# Editing a nanobody against a rhizobial response regulator

The target is a response regulator from the Rhizobium/Agrobacterium group, apparently represented here by its CheY-like receiver domain: MPTILILEDEPFIALDIETVLEECGQRSFVTLSTGSDALSWLKENSPSAAIVDPRLSDGVCTAVARHLVDSDIPFIVYSGETESVSELEPAFAEGHLLMKPASPEQLVEAVETALYGSDRRRKSGT

The starting binder is a nanobody of 115 residues: QVQLVESGGGLVQAGGSLRLSCAASGFTFRLNKMYWYRQAPGKEREWVAAIYAVLLYTEYADSVKGRFTISRDNAKNTVYLQMNSLKPEDTAVYYCYVNLYGDYWGQGTQVTVSA

Backbone model:
């Protein structure tokens, strides 16, 4: 079962994401609300994909984005803002941008894209 | 409650074709990746094909690649398996599968390929 890291500090938004993941059979996920907690977790764990709000209560999660890129972990930048965080940290440009609010279909599409890419790198298939 | 009902199995000569259907209900079909498995007599159940919910990407076991095509119709809550160039070793019970809150299997449909 692939594990999805959810980095989101707004409780209702986090619940919406979790509800969609459960509805599409993605039952293995970890939800964290600060960049520092996410970095601590990432030192000991490797998720198959991440959904990241770039701006959290403890600031822009630049170190998380850099870690995800360096570790070749696909991620979704789930943002409510029109301003590009990629100007602050280029690693965010390596993620798949998804604007809040997303429909369940848009969330599933983004997650499928991330997980499909991970599967291709681990084994051949179409 | 989750229900998966397979149909379309039967007896066919080697080299022939069959199309299997799986009618799904009791869950949000359009958001769920769907799978076909099969089980030959005396063997373990094995994965055959999968199709993604939204991207519609497909994956196949090596033994069927190029001969089988999985597809879905979200309006009808139905997943299909088109089986071409059938061989006797394709003889099995074919199962529709979804991973939701657990493993959910259909009752299966028998495919028999005669030499």
């Amino acid at each position: 079962m692939p594990t999805i890291l959810i980095l989101e500090d707004e409780p209702f938004i986090a619940l919406d994401i979790e509800t969609v993941l459960e509805e599409c059979g993605q039952r293995s996920f970890v939800t964290l609300s600060t960049g520092s907690d996410a970095l601590s977790w990432l030192k000991e764990n490797s998720p198959s994909a991440a959904i990241v709000d770039p701006r959290l209560s403890d600031g822009v999660c630049t170190a998380v984005a850099r870690h995800l890129v360096d570790s070749d972990i696909p991620f979704i930048v789930y943002s409510g803002e029109t301003e590009s965080v990629s100007e602050l940290e280029p690693a965010f440009a390596e993620g798949h941008l998804l604007m809040k609010p997303a429909s369940p279909e848009q969330l599933v599409e983004a997650v499928e894209t991330a997980l499909y890419g991970s599967d291709r790198r681990r084994k051949s298939g179409t | 409650q989750v229900q998966l009902v397979e149909s379309g199995g039967g007896l066919v000569q080697a080299g022939g074709s069959l199309r299997l259907s799986c009618a799904a209900s009791g869950f949000t079909f359009r958001l769920n990746k769907m799978y076909w498995y099969r089980q030959a007599p005396g063997k373990e159940r094995e994965w055959v094909a999968a199709i993604y919910a939204v991207l519609l990407y497909t994956e196949y076991a090596d033994s069927v690649k190029g001969r089988f095509t999985i597809s879905r119709d979200n309006a009808k809550n139905t997943v299909y398996l088109q089986m071409n160039s059938l061989k006797p070793e394709d003889t099995a019970v074919y199962y529709c599968y979804v991973n939701l809150y657990g493993d959910y299997w259909g009752q299966g449909t028998q495919v028999t390929v005669s030499a």

The site includes the target's helical residues T19, E22 to C24, P104, E105, V108, E109, E112, T113 and Y116, with M1, G25, R27 and G117 in loops. It mixes acidic side chains with hydrophobic ones, and the nanobody meets it with its three variable loops, CDR1, CDR2 and CDR3. Numbering is sequential along each chain and follows no antibody scheme.

All structures here are predictions, and each binding outcome is computed from them rather than measured. Every trial edits the best design so far, called the parent.

## L55F

The binder's L55, in CDR2, rests against the target's E109, E112 and T113, and its backbone hydrogen-bonds to E112. What happens when it becomes phenylalanine?

The edit is predicted to be strongly deleterious, so the parent stays. The variant has no reliable placement on the target. A rigid aromatic ring may be too bulky to lie against this helix while the backbone stays within reach of E112.

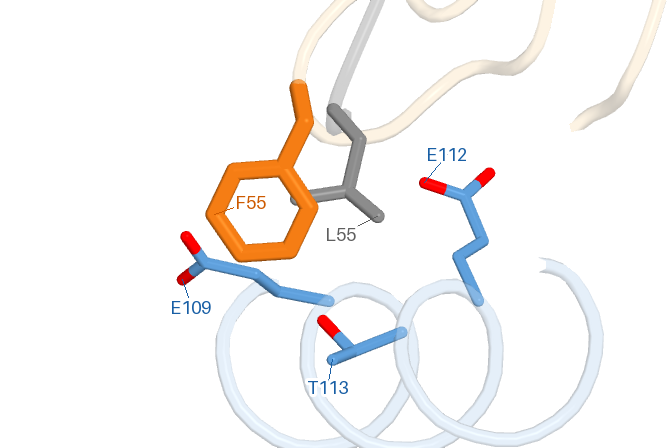
L55F is laid onto the parent's pose near the target's E109, E112 and T113, with the old side chain gray, the new one orange and target residues blue. Only one of the repeated predictions is pictured each time, with dashes for its possible hydrogen bonds; some don't hold up in repeat predictions, and the text doesn't count them.

## T58V/E59R

In CDR2, T58 makes no consistent contact with the target, while E59 sits close to the like charge of the target's D119. How does the binder fare with valine at 58 and the opposite charge at 59?

The pair is predicted to impair binding severely and is dropped. Arginine could in principle pair with D119, but the complex becomes too uncertain to show whether it does. The contacts offer no explanation, and neither edit can be blamed individually.

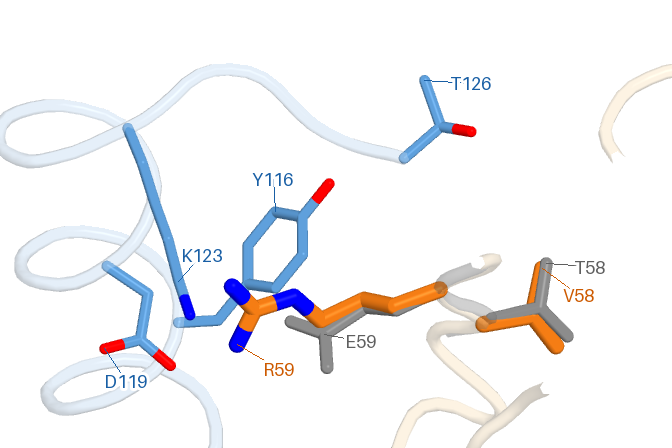
T58V/E59R is laid onto the parent's pose near the target's Y116, D119, K123 and T126.

## L55I

L55 still lies against the target's E109, E112 and T113. What does its isomer, isoleucine, do there?

L55I is predicted to improve binding, and this variant becomes the parent. I55 keeps the backbone hydrogen bond to E112 and the packing against E109 and E112, but leaves T113. Added contact therefore does not explain the gain. Isoleucine branches closer to the backbone, and that shape may suit the loop better than leucine or a large ring.

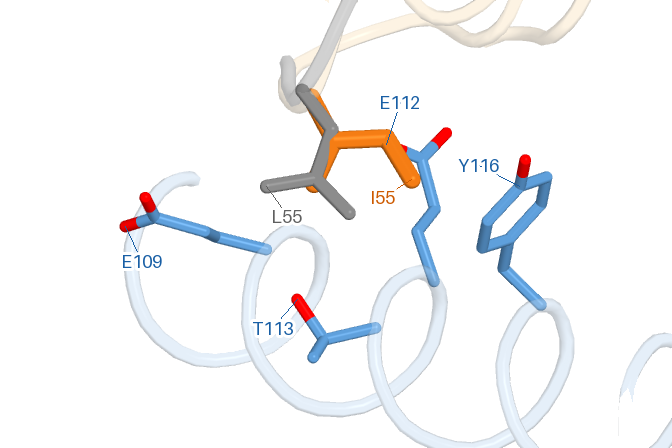
L55I is shown with the target's E109, E112, T113 and Y116.

## A53W

The binder's A53, also in CDR2, engages the target through a backbone hydrogen bond to E112. What is the effect of tryptophan here?

It is predicted to be highly deleterious and is not kept. No dependable binding pose emerges. With the backbone this close to the target, there is probably little room for a large indole ring.

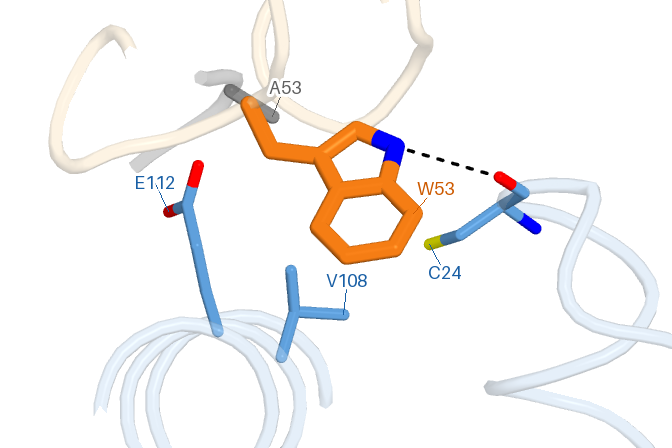
A53W is shown with the target's C24, V108 and E112.

## L31Y

L31, in CDR1, nestles among the target's E23, P104, E105 and V108. How does tyrosine compare?

L31Y is predicted to impair binding greatly, and leucine stays. Y31 touches E23, C24, P104 and V108 but not E105, which the binder's V54 now contacts. The binder's R30 loses its salt bridge to E105, and T28 stops packing against E23. The larger ring appears to fit only by disturbing its neighbors in CDR1.

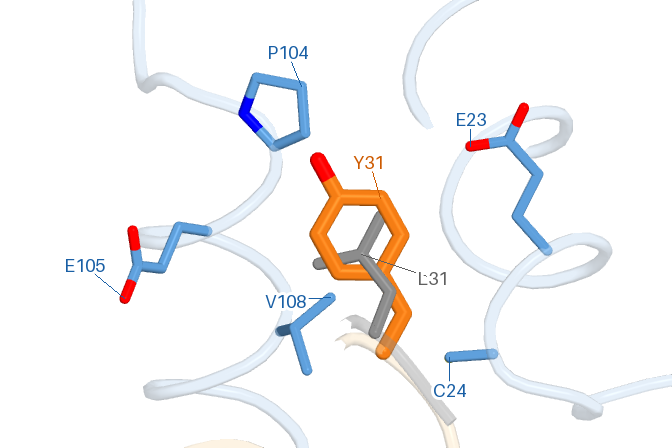
L31Y is shown with the target's E23, C24, P104, E105 and V108.

## Y52K

Y52, in CDR2, lies against the target's E112 and Y116. What follows from putting a positively charged lysine beside that glutamate?

The prediction is strongly deleterious, and the parent is unchanged. The variant finds no well-defined position on the target, so the cause is uncertain. A long, flexible, charged side chain may be hard to accommodate next to Y116, even with an opposite charge nearby.

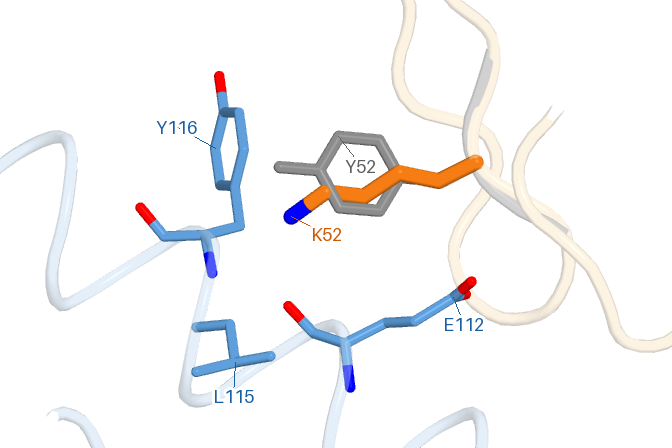
Y52K is laid onto the parent's pose near the target's E112, L115 and Y116.

## N32V

The binder's N32, in CDR1, hydrogen-bonds to the backbone of the target's E23 and touches C24. What comes of exchanging its amide for valine's hydrocarbon side chain?

N32V is predicted to be beneficial and is carried forward. V32 gives up the hydrogen bond and keeps the contact with C24. Cysteine is fairly hydrophobic, so a compact nonpolar neighbor plausibly suits it. A hydrogen bond can also be worth little when its partners must shed water to form it.

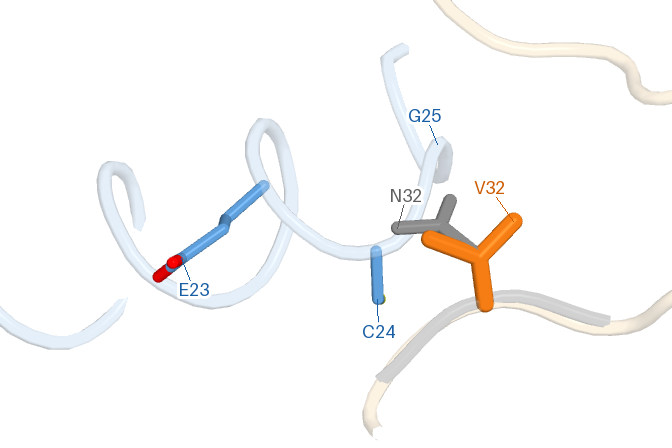
N32V is shown with the target's E23, C24 and G25.

## Y52S/L100P

Y52 leans on the target's E112 and Y116, while L100, in CDR3, makes a backbone hydrogen bond to the target's R27. What do serine at 52 and proline at 100 do together?

They are predicted to improve binding, and both enter the parent. S52 stays against E112 and Y116 and adds a hydrogen bond to E112. P100 lies against E23, and the backbone bond to R27 is gone.

Other binder residues adjust. K33 gains a hydrogen bond to Y116, and N99 trades its hydrogen bond to R27 for one to the backbone of G25, which it also packs against. T28 and L31 stop packing against E23. Serine may fit where lysine does not because it is short, and proline may stiffen CDR3, but the trial cannot divide the credit.

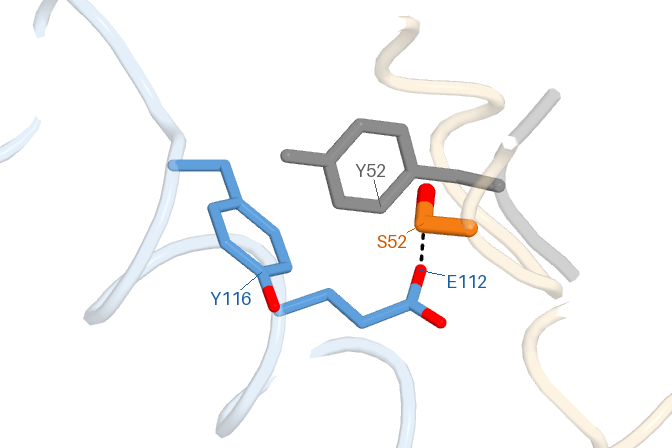
The Y52S edit of this pair is shown with the target's E112 and Y116.

## N99A

N99, in CDR3, now hydrogen-bonds to the backbone of the target's G25 and touches G25 and R27. What happens when it is trimmed to alanine?

The edit is predicted to be neutral, and the parent retains asparagine. A99 still touches G25, and its backbone forms a hydrogen bond to R27. Either the new bond offsets the lost one, or the asparagine side chain contributes little.

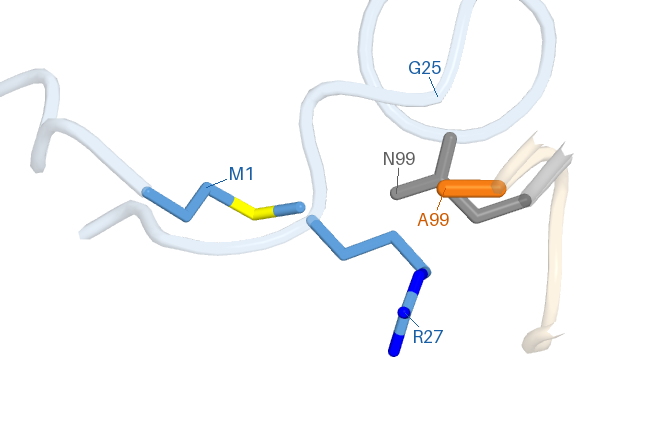
N99A is shown with the target's M1, G25 and R27.

## I55V/N99I

In the current parent, I55 contacts the target's E112 through both packing and a backbone hydrogen bond, and N99 sits against G25 and R27. How do valine at 55 and isoleucine at 99 fare?

This combination is predicted to be strongly deleterious and is set aside. V55 keeps the same contacts with E112. I99 touches M1, G25 and R27 but lacks the hydrogen bond to G25, and the binder's Y101 loses a backbone-to-backbone hydrogen bond with the target's E22. These shifts suggest that CDR3 is disturbed, although neither edit is tested alone.

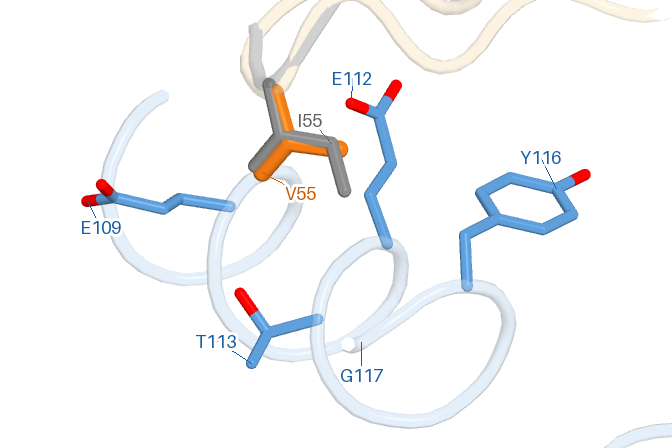
The I55V edit of this pair is shown with the target's E109, E112, T113, Y116 and G117.

## D103L

D103, in CDR3, forms a salt bridge with the target's R27. What does the similarly shaped but uncharged leucine do in its place?

A large impairment of binding is predicted, so D103 remains. L103 only grazes R27, and Y101 loses its backbone bond to E22, while the binder's R30 gains packing against E105. The salt bridge probably helps hold CDR3 in position, which a hydrocarbon side chain cannot do in the same way.

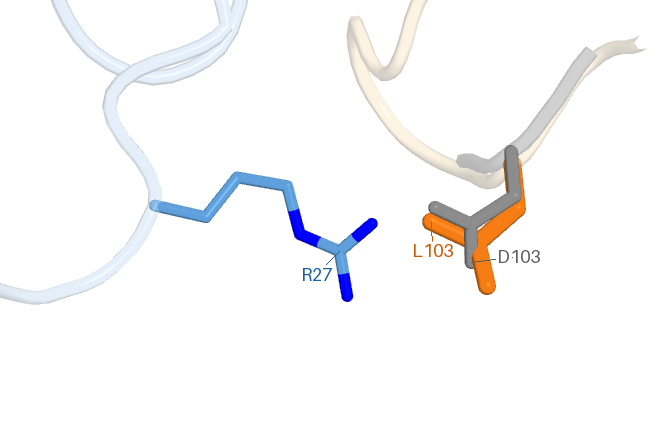
D103L is shown with the target's R27.

## Y101D

The binder's Y101, in CDR3, lies across the target's E22 and E23 and hydrogen-bonds to the backbones of T19 and E22. How does aspartate behave here?

Y101D is predicted to impair binding and is not adopted. D101 makes only marginal contact with E22, and the binder's T28 loses its hydrogen bond to E23. Aspartate is probably too short to replace the ring's contacts, and it brings negative charge toward two glutamates.

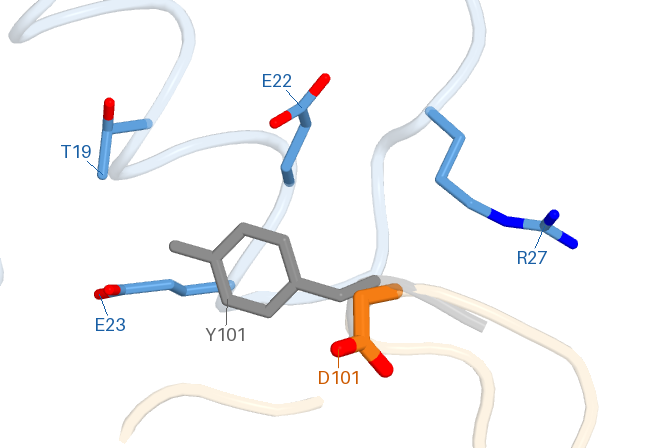
Y101D is shown with the target's T19, E22, E23 and R27.

## V32L

V32 sits against the target's C24. What difference does leucine, one carbon larger, make?

The edit is predicted to be deleterious, and valine stays. L32 still touches C24, but the backbone bond between the binder's Y101 and the target's E22 disappears. Taken with N32V, this suggests a snug space that favors a nonpolar side chain of limited size.

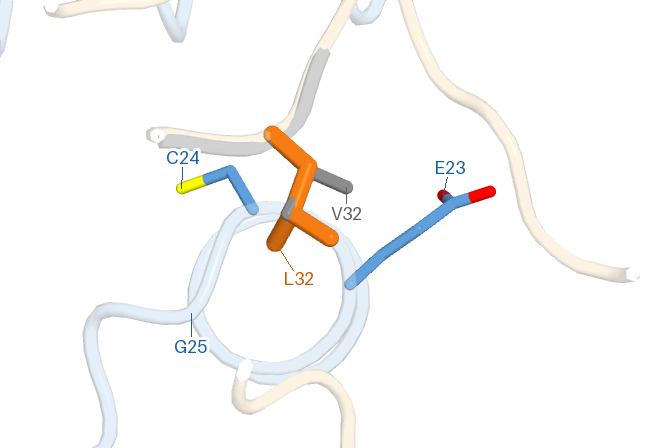
V32L is shown with the target's E23, C24 and G25.

## D103W

D103 remains paired with the target's R27. Aromatic rings can also associate with arginine, so how does tryptophan compare?

D103W is predicted to impair binding severely and is discarded. W103 scarcely reaches R27. The binder's N99 gains a backbone hydrogen bond to that arginine, but Y101 again loses its bond to E22. Leucine and tryptophan give the same pattern, which points to the missing negative charge as the likely cause.

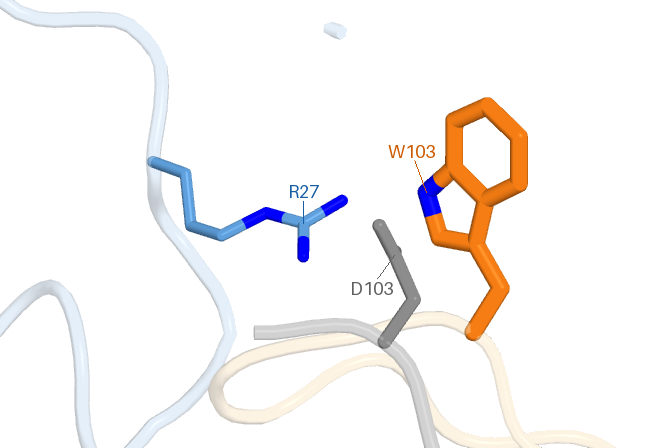
D103W is shown with the target's R27.

## G102Q

G102, in CDR3, just brushes the target's R27. What happens when it gains a glutamine side chain?

The edit is predicted to be highly deleterious, leaving the parent in place. Q102 makes no lasting contact with the target. Elsewhere, the binder loses the T28 hydrogen bond to E23, the V32 contact with C24 and the N99 hydrogen bond to G25. Glycine can adopt backbone angles that other residues resist, so it may allow a loop shape on which these contacts depend.

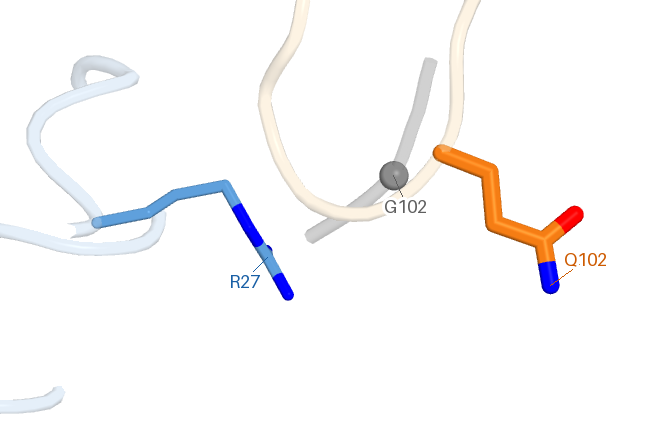
G102Q is shown with the target's R27.

## The design with N32V/Y52S/L55I/L100P

The best design overall carries N32V/Y52S/L55I/L100P. It is predicted to bind far better than the starting nanobody, with a confidently modelled interface.

Its sequence is: QVQLVESGGGLVQAGGSLRLSCAASGFTFRLVKMYWYRQAPGKEREWVAAISAVILYTEYADSVKGRFTISRDNAKNTVYLQMNSLKPEDTAVYYCYVNPYGDYWGQGTQVTVSA

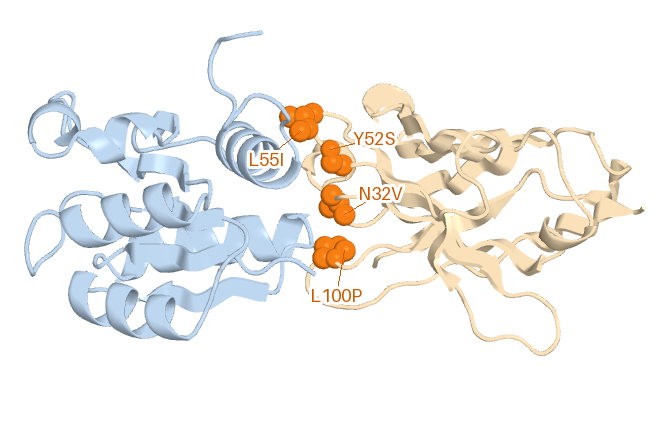
The whole final complex is shown with the target pale blue, the binder pale orange and the side chains that differ from the start as orange spheres.

## What this target wants from a binder

The predictions favor a CDR2 that gathers around the target's E112, with hydrogen bonds from S52 and from the backbones of A53, V54 and I55. V54 covers V108 and E109, while S52 and Y57 rest against Y116. Position 53 appears to need a small side chain, and position 55 favors isoleucine over leucine or phenylalanine. Serine at 52 is supported only in combination with proline at 100.

In CDR1, the predictions favor modest hydrophobic side chains: leucine at 31 against the target's P104 and E105, and valine at 32 against C24. Around them, the binder's T28, R30 and K33 make polar contacts with E23, E105 and Y116, respectively.

In CDR3, they favor tyrosine at 101 across the target's E22 and E23, glycine at 102, and aspartate at 103 to pair with R27. Position 99 accepts asparagine or alanine. The backbone bond from Y101 to E22 is worth preserving, since its loss repeatedly accompanies poorer predicted binding.

The edits to avoid are those that add bulk at 31, 32, 53 or 55, give 102 a side chain, put an acid at 101 or remove the acid at 103. Positive charge is no shortcut on this acidic surface either, as both Y52K and T58V/E59R are predicted to impair binding greatly.